# A nanobody against a Pseudomonas EFTu/EF1A-type domain

A leucine stands out from one strand of this target, with a glutamate close by, and the starting nanobody gathers framework and loop side chains around it. The target is a translation elongation factor EFTu/EF1A C-terminal domain-containing protein from an unclassified Pseudomonas, and the sequence may cover just one domain. All structures and outcomes here come from prediction, and none from experiment.

Target: MTTVEAEVTFLAPEQGGRQLGPLLDNQRYRPHLRVPPDPSMLGVEFVAGPEGQSPFGVPVLATIRFVYEPDVSYAALRSGCRFEILEGARMVGYGTVVQRGET

Starting nanobody: EVQLVESGGGQVETGGSLRLSCQASGSLAEHDLAAWFRQRPGKEREFVATISNDGSVITYGSSVKGRFTISRDNAKSTVYLQMNSLKPEDTAVYYCYASRGFDISWGQGTQVTVSS

Numbering runs sequentially along each chain and follows no antibody scheme. The leucine is target L61, covered by binder L33, F37, F47 and T50. The glutamate is target E7, which takes hydrogen bonds from binder Y97 and S99. Each mutant is built on the current lead, the best design so far, and compared with it.

## The loops around target E7 and L61

The first mutant pairs L33R in CDR1 with F102Q in CDR3. The leucine packs against target E7, P59 and L61, and the phenylalanine against target R82. Together the swaps are predicted to diminish binding sharply, and no reliable pose emerges. Both trade a hydrophobic side chain for a polar one, so lost packing is plausible, but neither can be blamed alone.

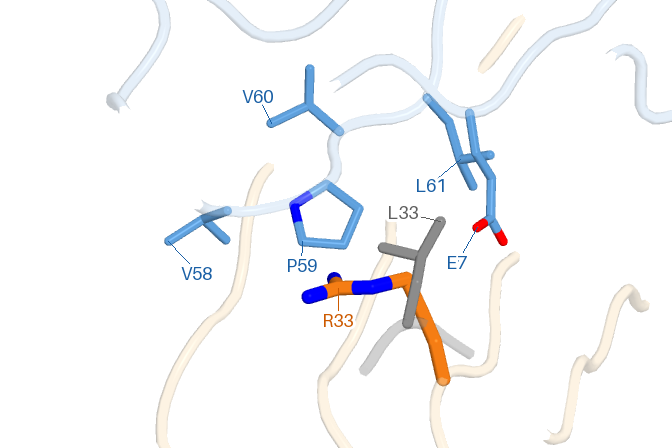
L33R beside target E7, P59 and L61, with the old side chain in gray, the new one in orange and target residues in blue. Throughout, dashed lines are the polar contacts of just the one model drawn; the text counts only contacts that most of the models share.

D32H changes a CDR1 aspartate that only grazes target P59. Predicted binding drops steeply, and the mutant cannot be placed with confidence. So light a contact doesn't explain this. The aspartate may help shape the loop that presents L33.

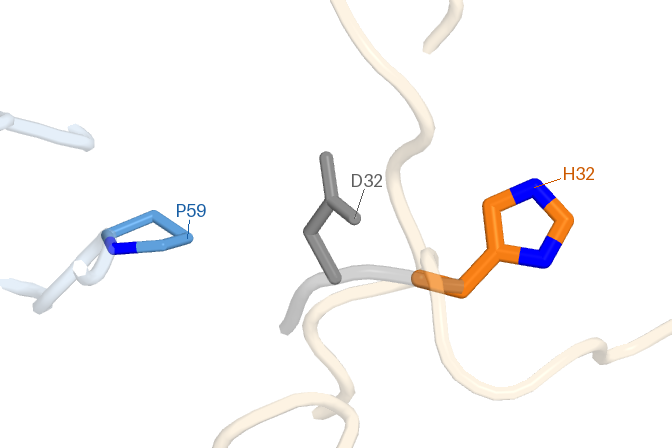
D32H next to target P59.

In CDR2, S56A removes the hydroxyl from a serine with no lasting target contact. Binding is predicted to stay about the same. The alanine makes no steady contact either, and the swap is not kept.

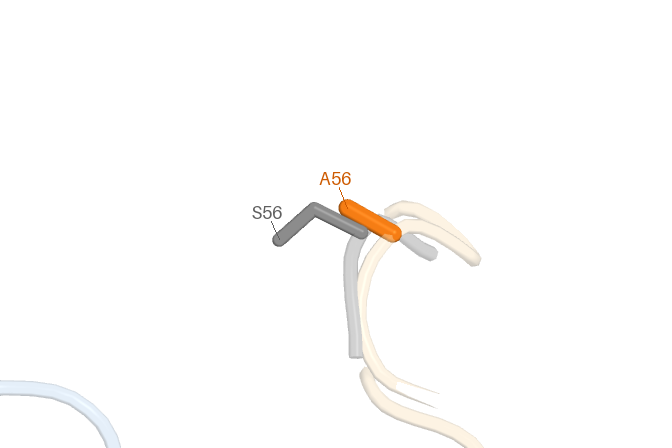
S56A, with no target residue near enough to draw.

Y97Q replaces the CDR3 tyrosine that hydrogen-bonds to target E7 and packs against E7 and V98. This is predicted to diminish binding severely, leaving no dependable pose. Glutamine can still donate a hydrogen bond, but it probably cannot stand in for the ring's reach and broad surface.

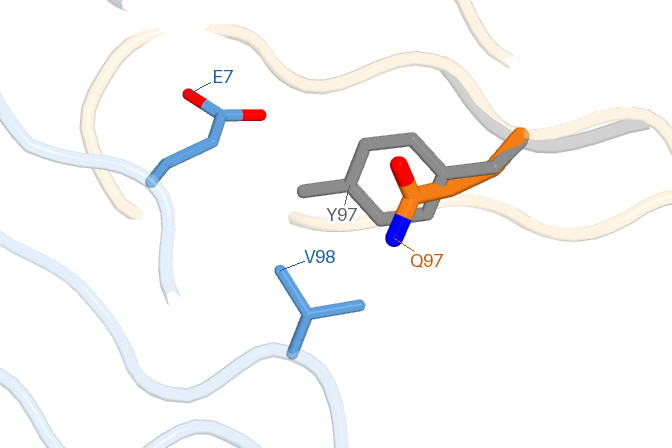
Y97Q laid onto the current lead's pose, with target E7 and V98.

## CDR2 and the target's proline-lined edge

Next come V57I in CDR2 and I104G in CDR3. The valine lightly touches target P50, P55 and V60, while the isoleucine brushes target E7, V97 and V98. The pair is predicted to boost binding and becomes the current lead.

I57 now packs properly against P50, P55 and V60, and G104 has no steady contact. Binder Y97 loses both its hydrogen bond and its packing with E7. An extra carbon reaching a nonpolar patch is an appealing explanation, though the glycine could also contribute by letting CDR3 settle differently.

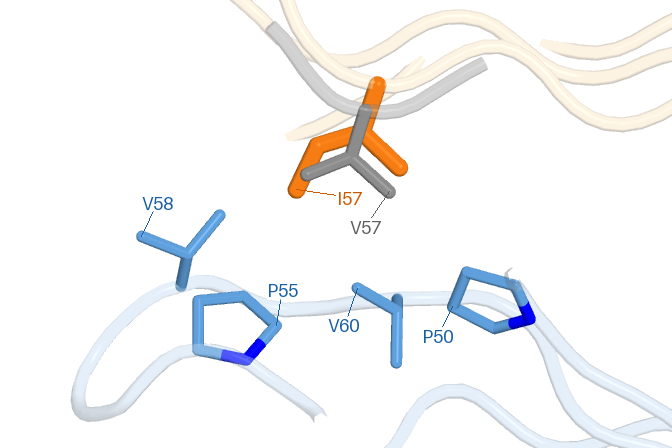
V57I among target P50, P55, V58 and V60.

S56A is tried again, now beside I57, with the serine still making no regular contact. This time the prediction is a boost in binding, and the swap is carried forward. A56 stays clear of the target, and the salt bridge from binder K65 to target E51 disappears, so the contacts don't account for the gain. The effect may depend on the surrounding sequence.

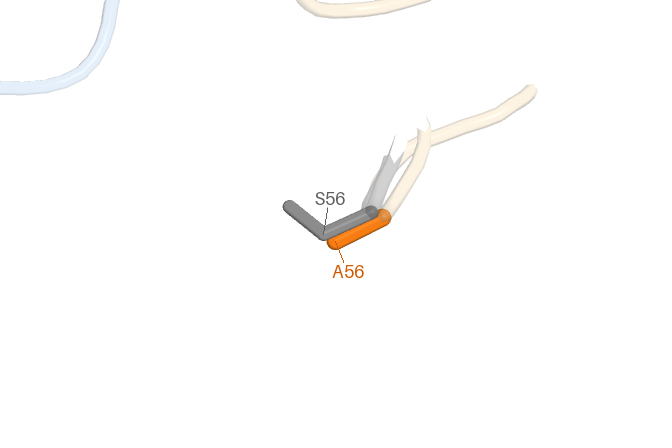
S56A in the I57 background, with no target residue in drawing range.

## The central strands and the loops facing them

L33N and S99R arrive together. In the current lead, L33 packs against target E7, V60 and L61, and binder S99 hydrogen-bonds to E7. The combination is predicted to diminish binding greatly, and it yields no trustworthy pose. Arginine near a glutamate sounds attractive, but it may be too long for a spot that serine fits. Asparagine also gives up leucine's hydrophobic surface, and either swap could be responsible.

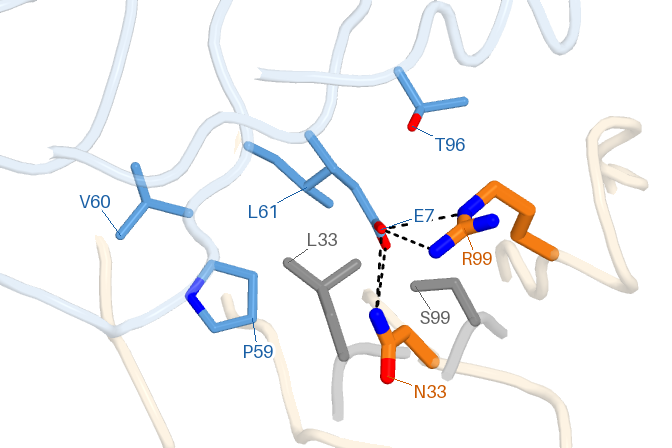
L33N and S99R with target E7, P59, V60, L61 and T96.

Y97I puts a branched aliphatic residue in place of the tyrosine, whose remaining packing partner is target V98. A large loss of binding is predicted, with no convincing placement. Hydrophobicity alone seems insufficient here. Since the lead already lacks the Y97 bond to E7, the ring itself is probably what matters.

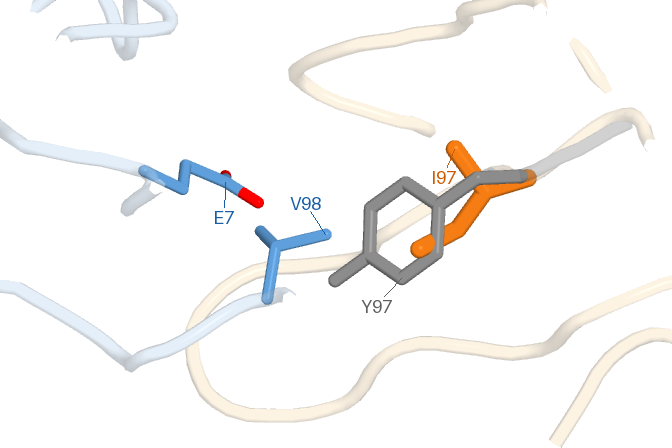
Y97I superimposed on the current lead's pose, near target E7 and V98.

With D32T, the aspartate skimming target P59 becomes a threonine. The swap is predicted to diminish binding, though less drastically than histidine did in the starting design. T32 holds no steady contact. Both replacements remove a carboxylate, which fits a role for aspartate in organizing CDR1 without proving it.

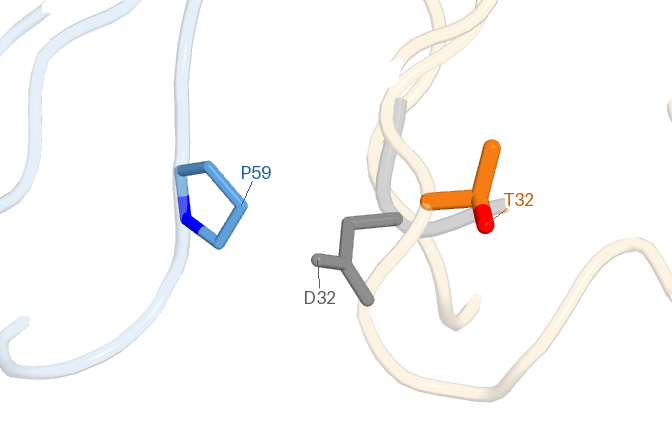
D32T alongside target P59.

L33I only moves a branch on the side chain lying against target E7, V60 and L61. Modelled binding weakens. I33 keeps E7 and L61 but meets P59 in place of V60, and the binder K65 salt bridge to target E51 returns. Branching closer to the backbone probably fits this surface less well, and the recovered bridge does not make up the difference.

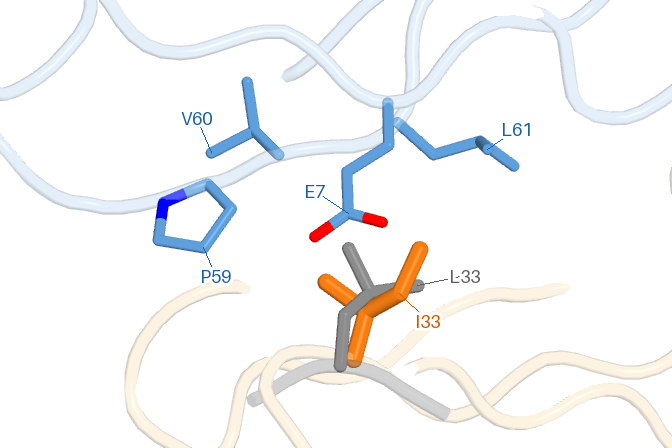
L33I facing target E7, P59, V60 and L61.

G101L adds a side chain to a CDR3 glycine that just reaches target E7. It is predicted to diminish binding. The leucine finds no steady partner, so it may restrict the loop while offering no packing in return.

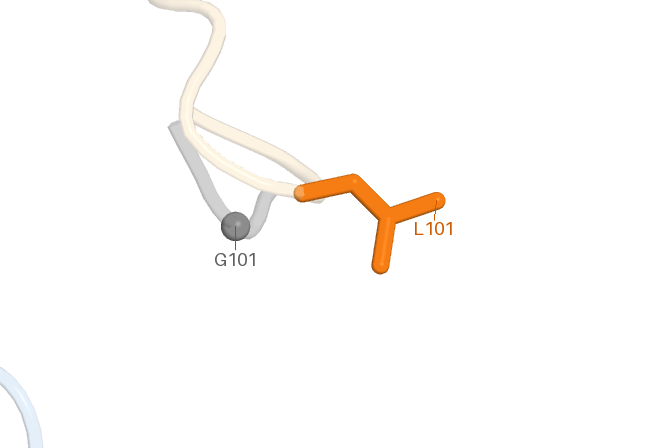
Binder G101L, with no target residue close enough to show.

Another mutant enlarges two residues, with T50Y in CDR2 and F102W in CDR3. The threonine rests on target L61, and the phenylalanine now lies against target R82 and Y94. Predicted binding falls a long way, and no pose is credible. Tyrosine may crowd L61, or tryptophan may overfill its spot, but this pairing cannot separate the two.

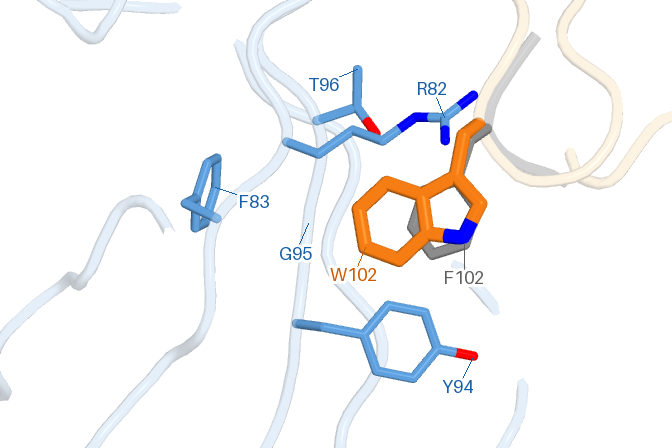
F102W near target R82, F83, Y94 and T96.

G101K places a positive charge where the binder's glycine grazes target E7. The lysine is expected to diminish binding. It forms no salt bridge to E7, nor any other stable contact. With leucine faring similarly, the likeliest inference is that this loop benefits from glycine's backbone freedom.

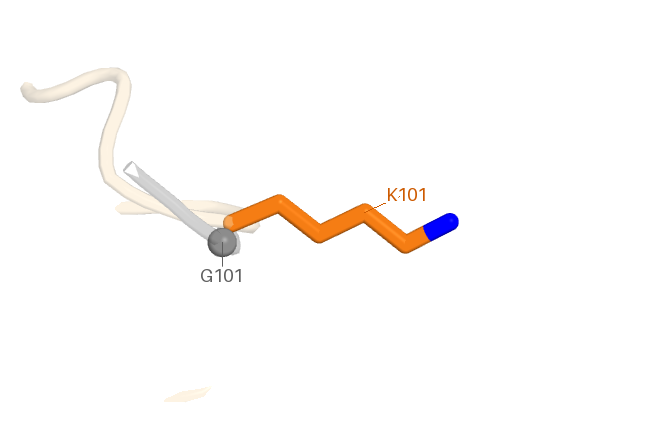
Binder G101K, with no target residue within drawing distance.

## The CDR2 strand and the patch at target V98

T59D puts an acid on a CDR2 threonine that makes glancing contact with target G49 and P50. It is predicted to diminish binding heavily. The nanobody adopts a different pose, in which D59 merely brushes target S79. A carboxylate may be unwelcome in the original position, beside a proline and not far from target E51.

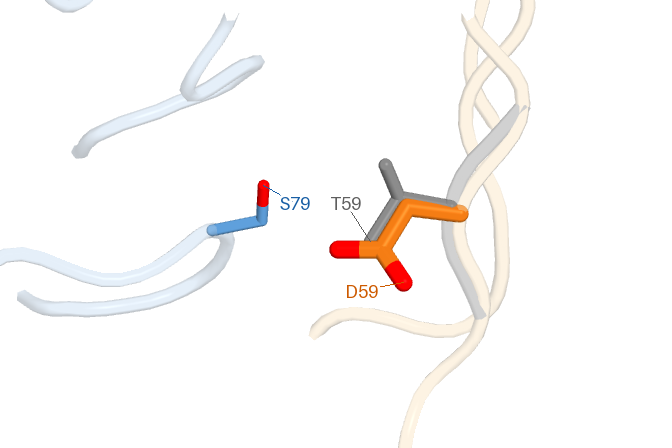
T59D near target S79, with the current lead laid onto the mutant's pose.

T50R and Y97V change the residues that sit on target L61 and V98, respectively. The predicted result is much weaker binding, without a reliable pose. Arginine brings bulk and charge to a nonpolar contact, while valine removes the ring. Other swaps at 97 are damaging enough alone that this mutant says little about position 50.

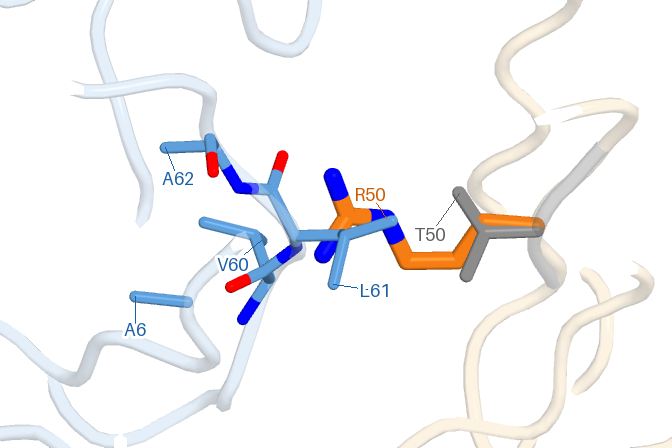
T50R overlaid on the current lead's pose, with target A6, V60, L61 and A62.

Y97T offers a small hydroxyl-bearing residue in place of the tyrosine on target V98. This too is predicted to diminish binding drastically, and no pose can be trusted. Polar and aliphatic replacements have now fared alike, which points to the size and flat shape of the ring. It may support the nanobody's own structure as well as touching the target.

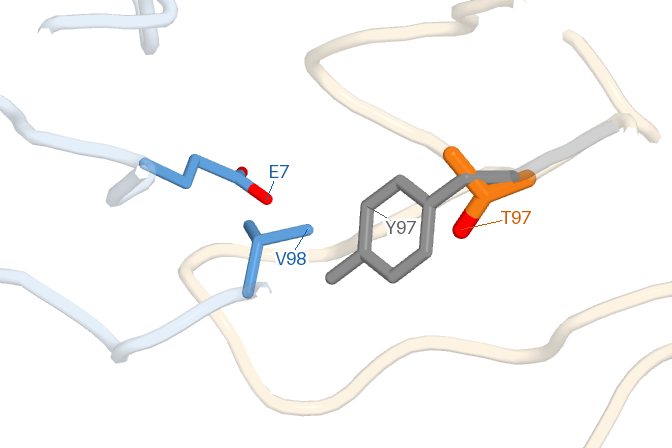
Y97T mapped onto the current lead's pose, beside target E7 and V98.

## The outer part of CDR1

H31F exchanges a histidine that has no steady target contact for a nonpolar ring. The swap is predicted to boost binding, and this mutant takes over as the current lead. F31 makes no steady contact either, and binder R45 loses its packing against target Q99. The contacts leave the gain unexplained, although an effect on CDR1's shape is possible.

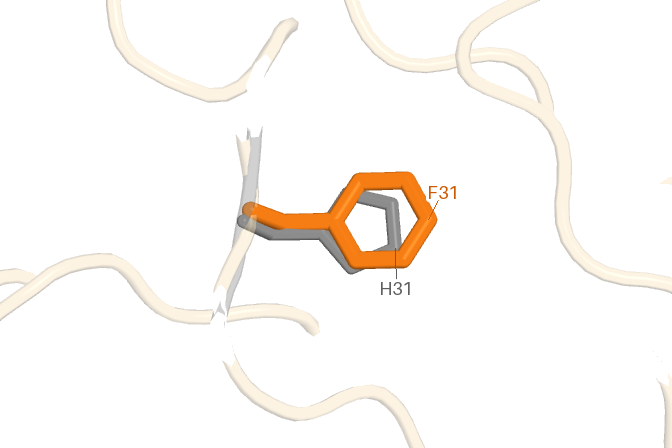
H31F, with no target residue nearby to draw.

E30R reverses the charge of a neighboring binder residue that also has no regular contact. Predicted binding is essentially unchanged, so the swap is left behind. R30 finds no lasting partner, while binder R45 regains its packing on target Q99. Charge at this position appears to matter little.

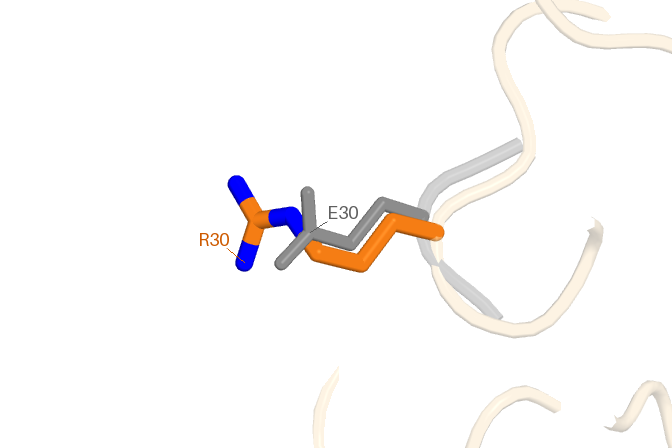
E30R, with no target residue close enough to include.

## The whole interface

The best design overall carries H31F, S56A, V57I and I104G. It is predicted to bind far better than the starting nanobody, and its modelled interface is confident.

Final nanobody: EVQLVESGGGQVETGGSLRLSCQASGSLAEFDLAAWFRQRPGKEREFVATISNDGAIITYGSSVKGRFTISRDNAKSTVYLQMNSLKPEDTAVYYCYASRGFDGSWGQGTQVTVSS

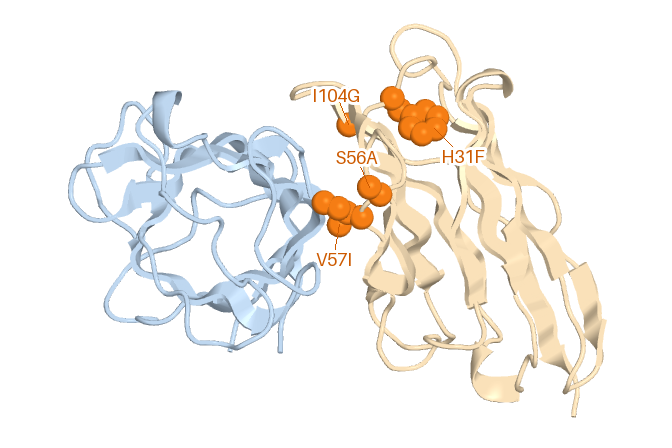
The final complex, with the target in pale blue, the binder in pale orange and the side chains that differ from the start as orange spheres.

The predictions favor a closely fitted, largely nonpolar cover for target L61, supplied by binder L33, F37, F47 and T50, with leucine preferred to isoleucine at 33. They favor the aromatic Y97 on target V98, flanked by F37 and W106. At the edges, I57 fills the patch of target P50, P55 and V60, and F102 lies against target R82 and Y94. The cases for T50, I57 and F102 rest on paired swaps, so they are less certain.

The modelled polar contacts come from the small binder S99 at target E7, binder R45 at target Q99 and binder E44 at the backbone of target E102. Binder K65 also pairs with target E51 in the final model, but that bridge comes and goes without tracking predicted binding. Away from the main contacts, the predictions favor F31, D32, G101 and, in the I57/G104 background, A56 on the binder, perhaps for loop shape.

What they disfavor is losing the ring at binder 97, putting an acid at 59, replacing the aspartate at 32 or adding a long side chain at 101. Every paired mutant that puts a polar residue at 33 or a bulky one at 50 also fares poorly. On this target, the models favor keeping the central packing intact and making modest changes around its rim.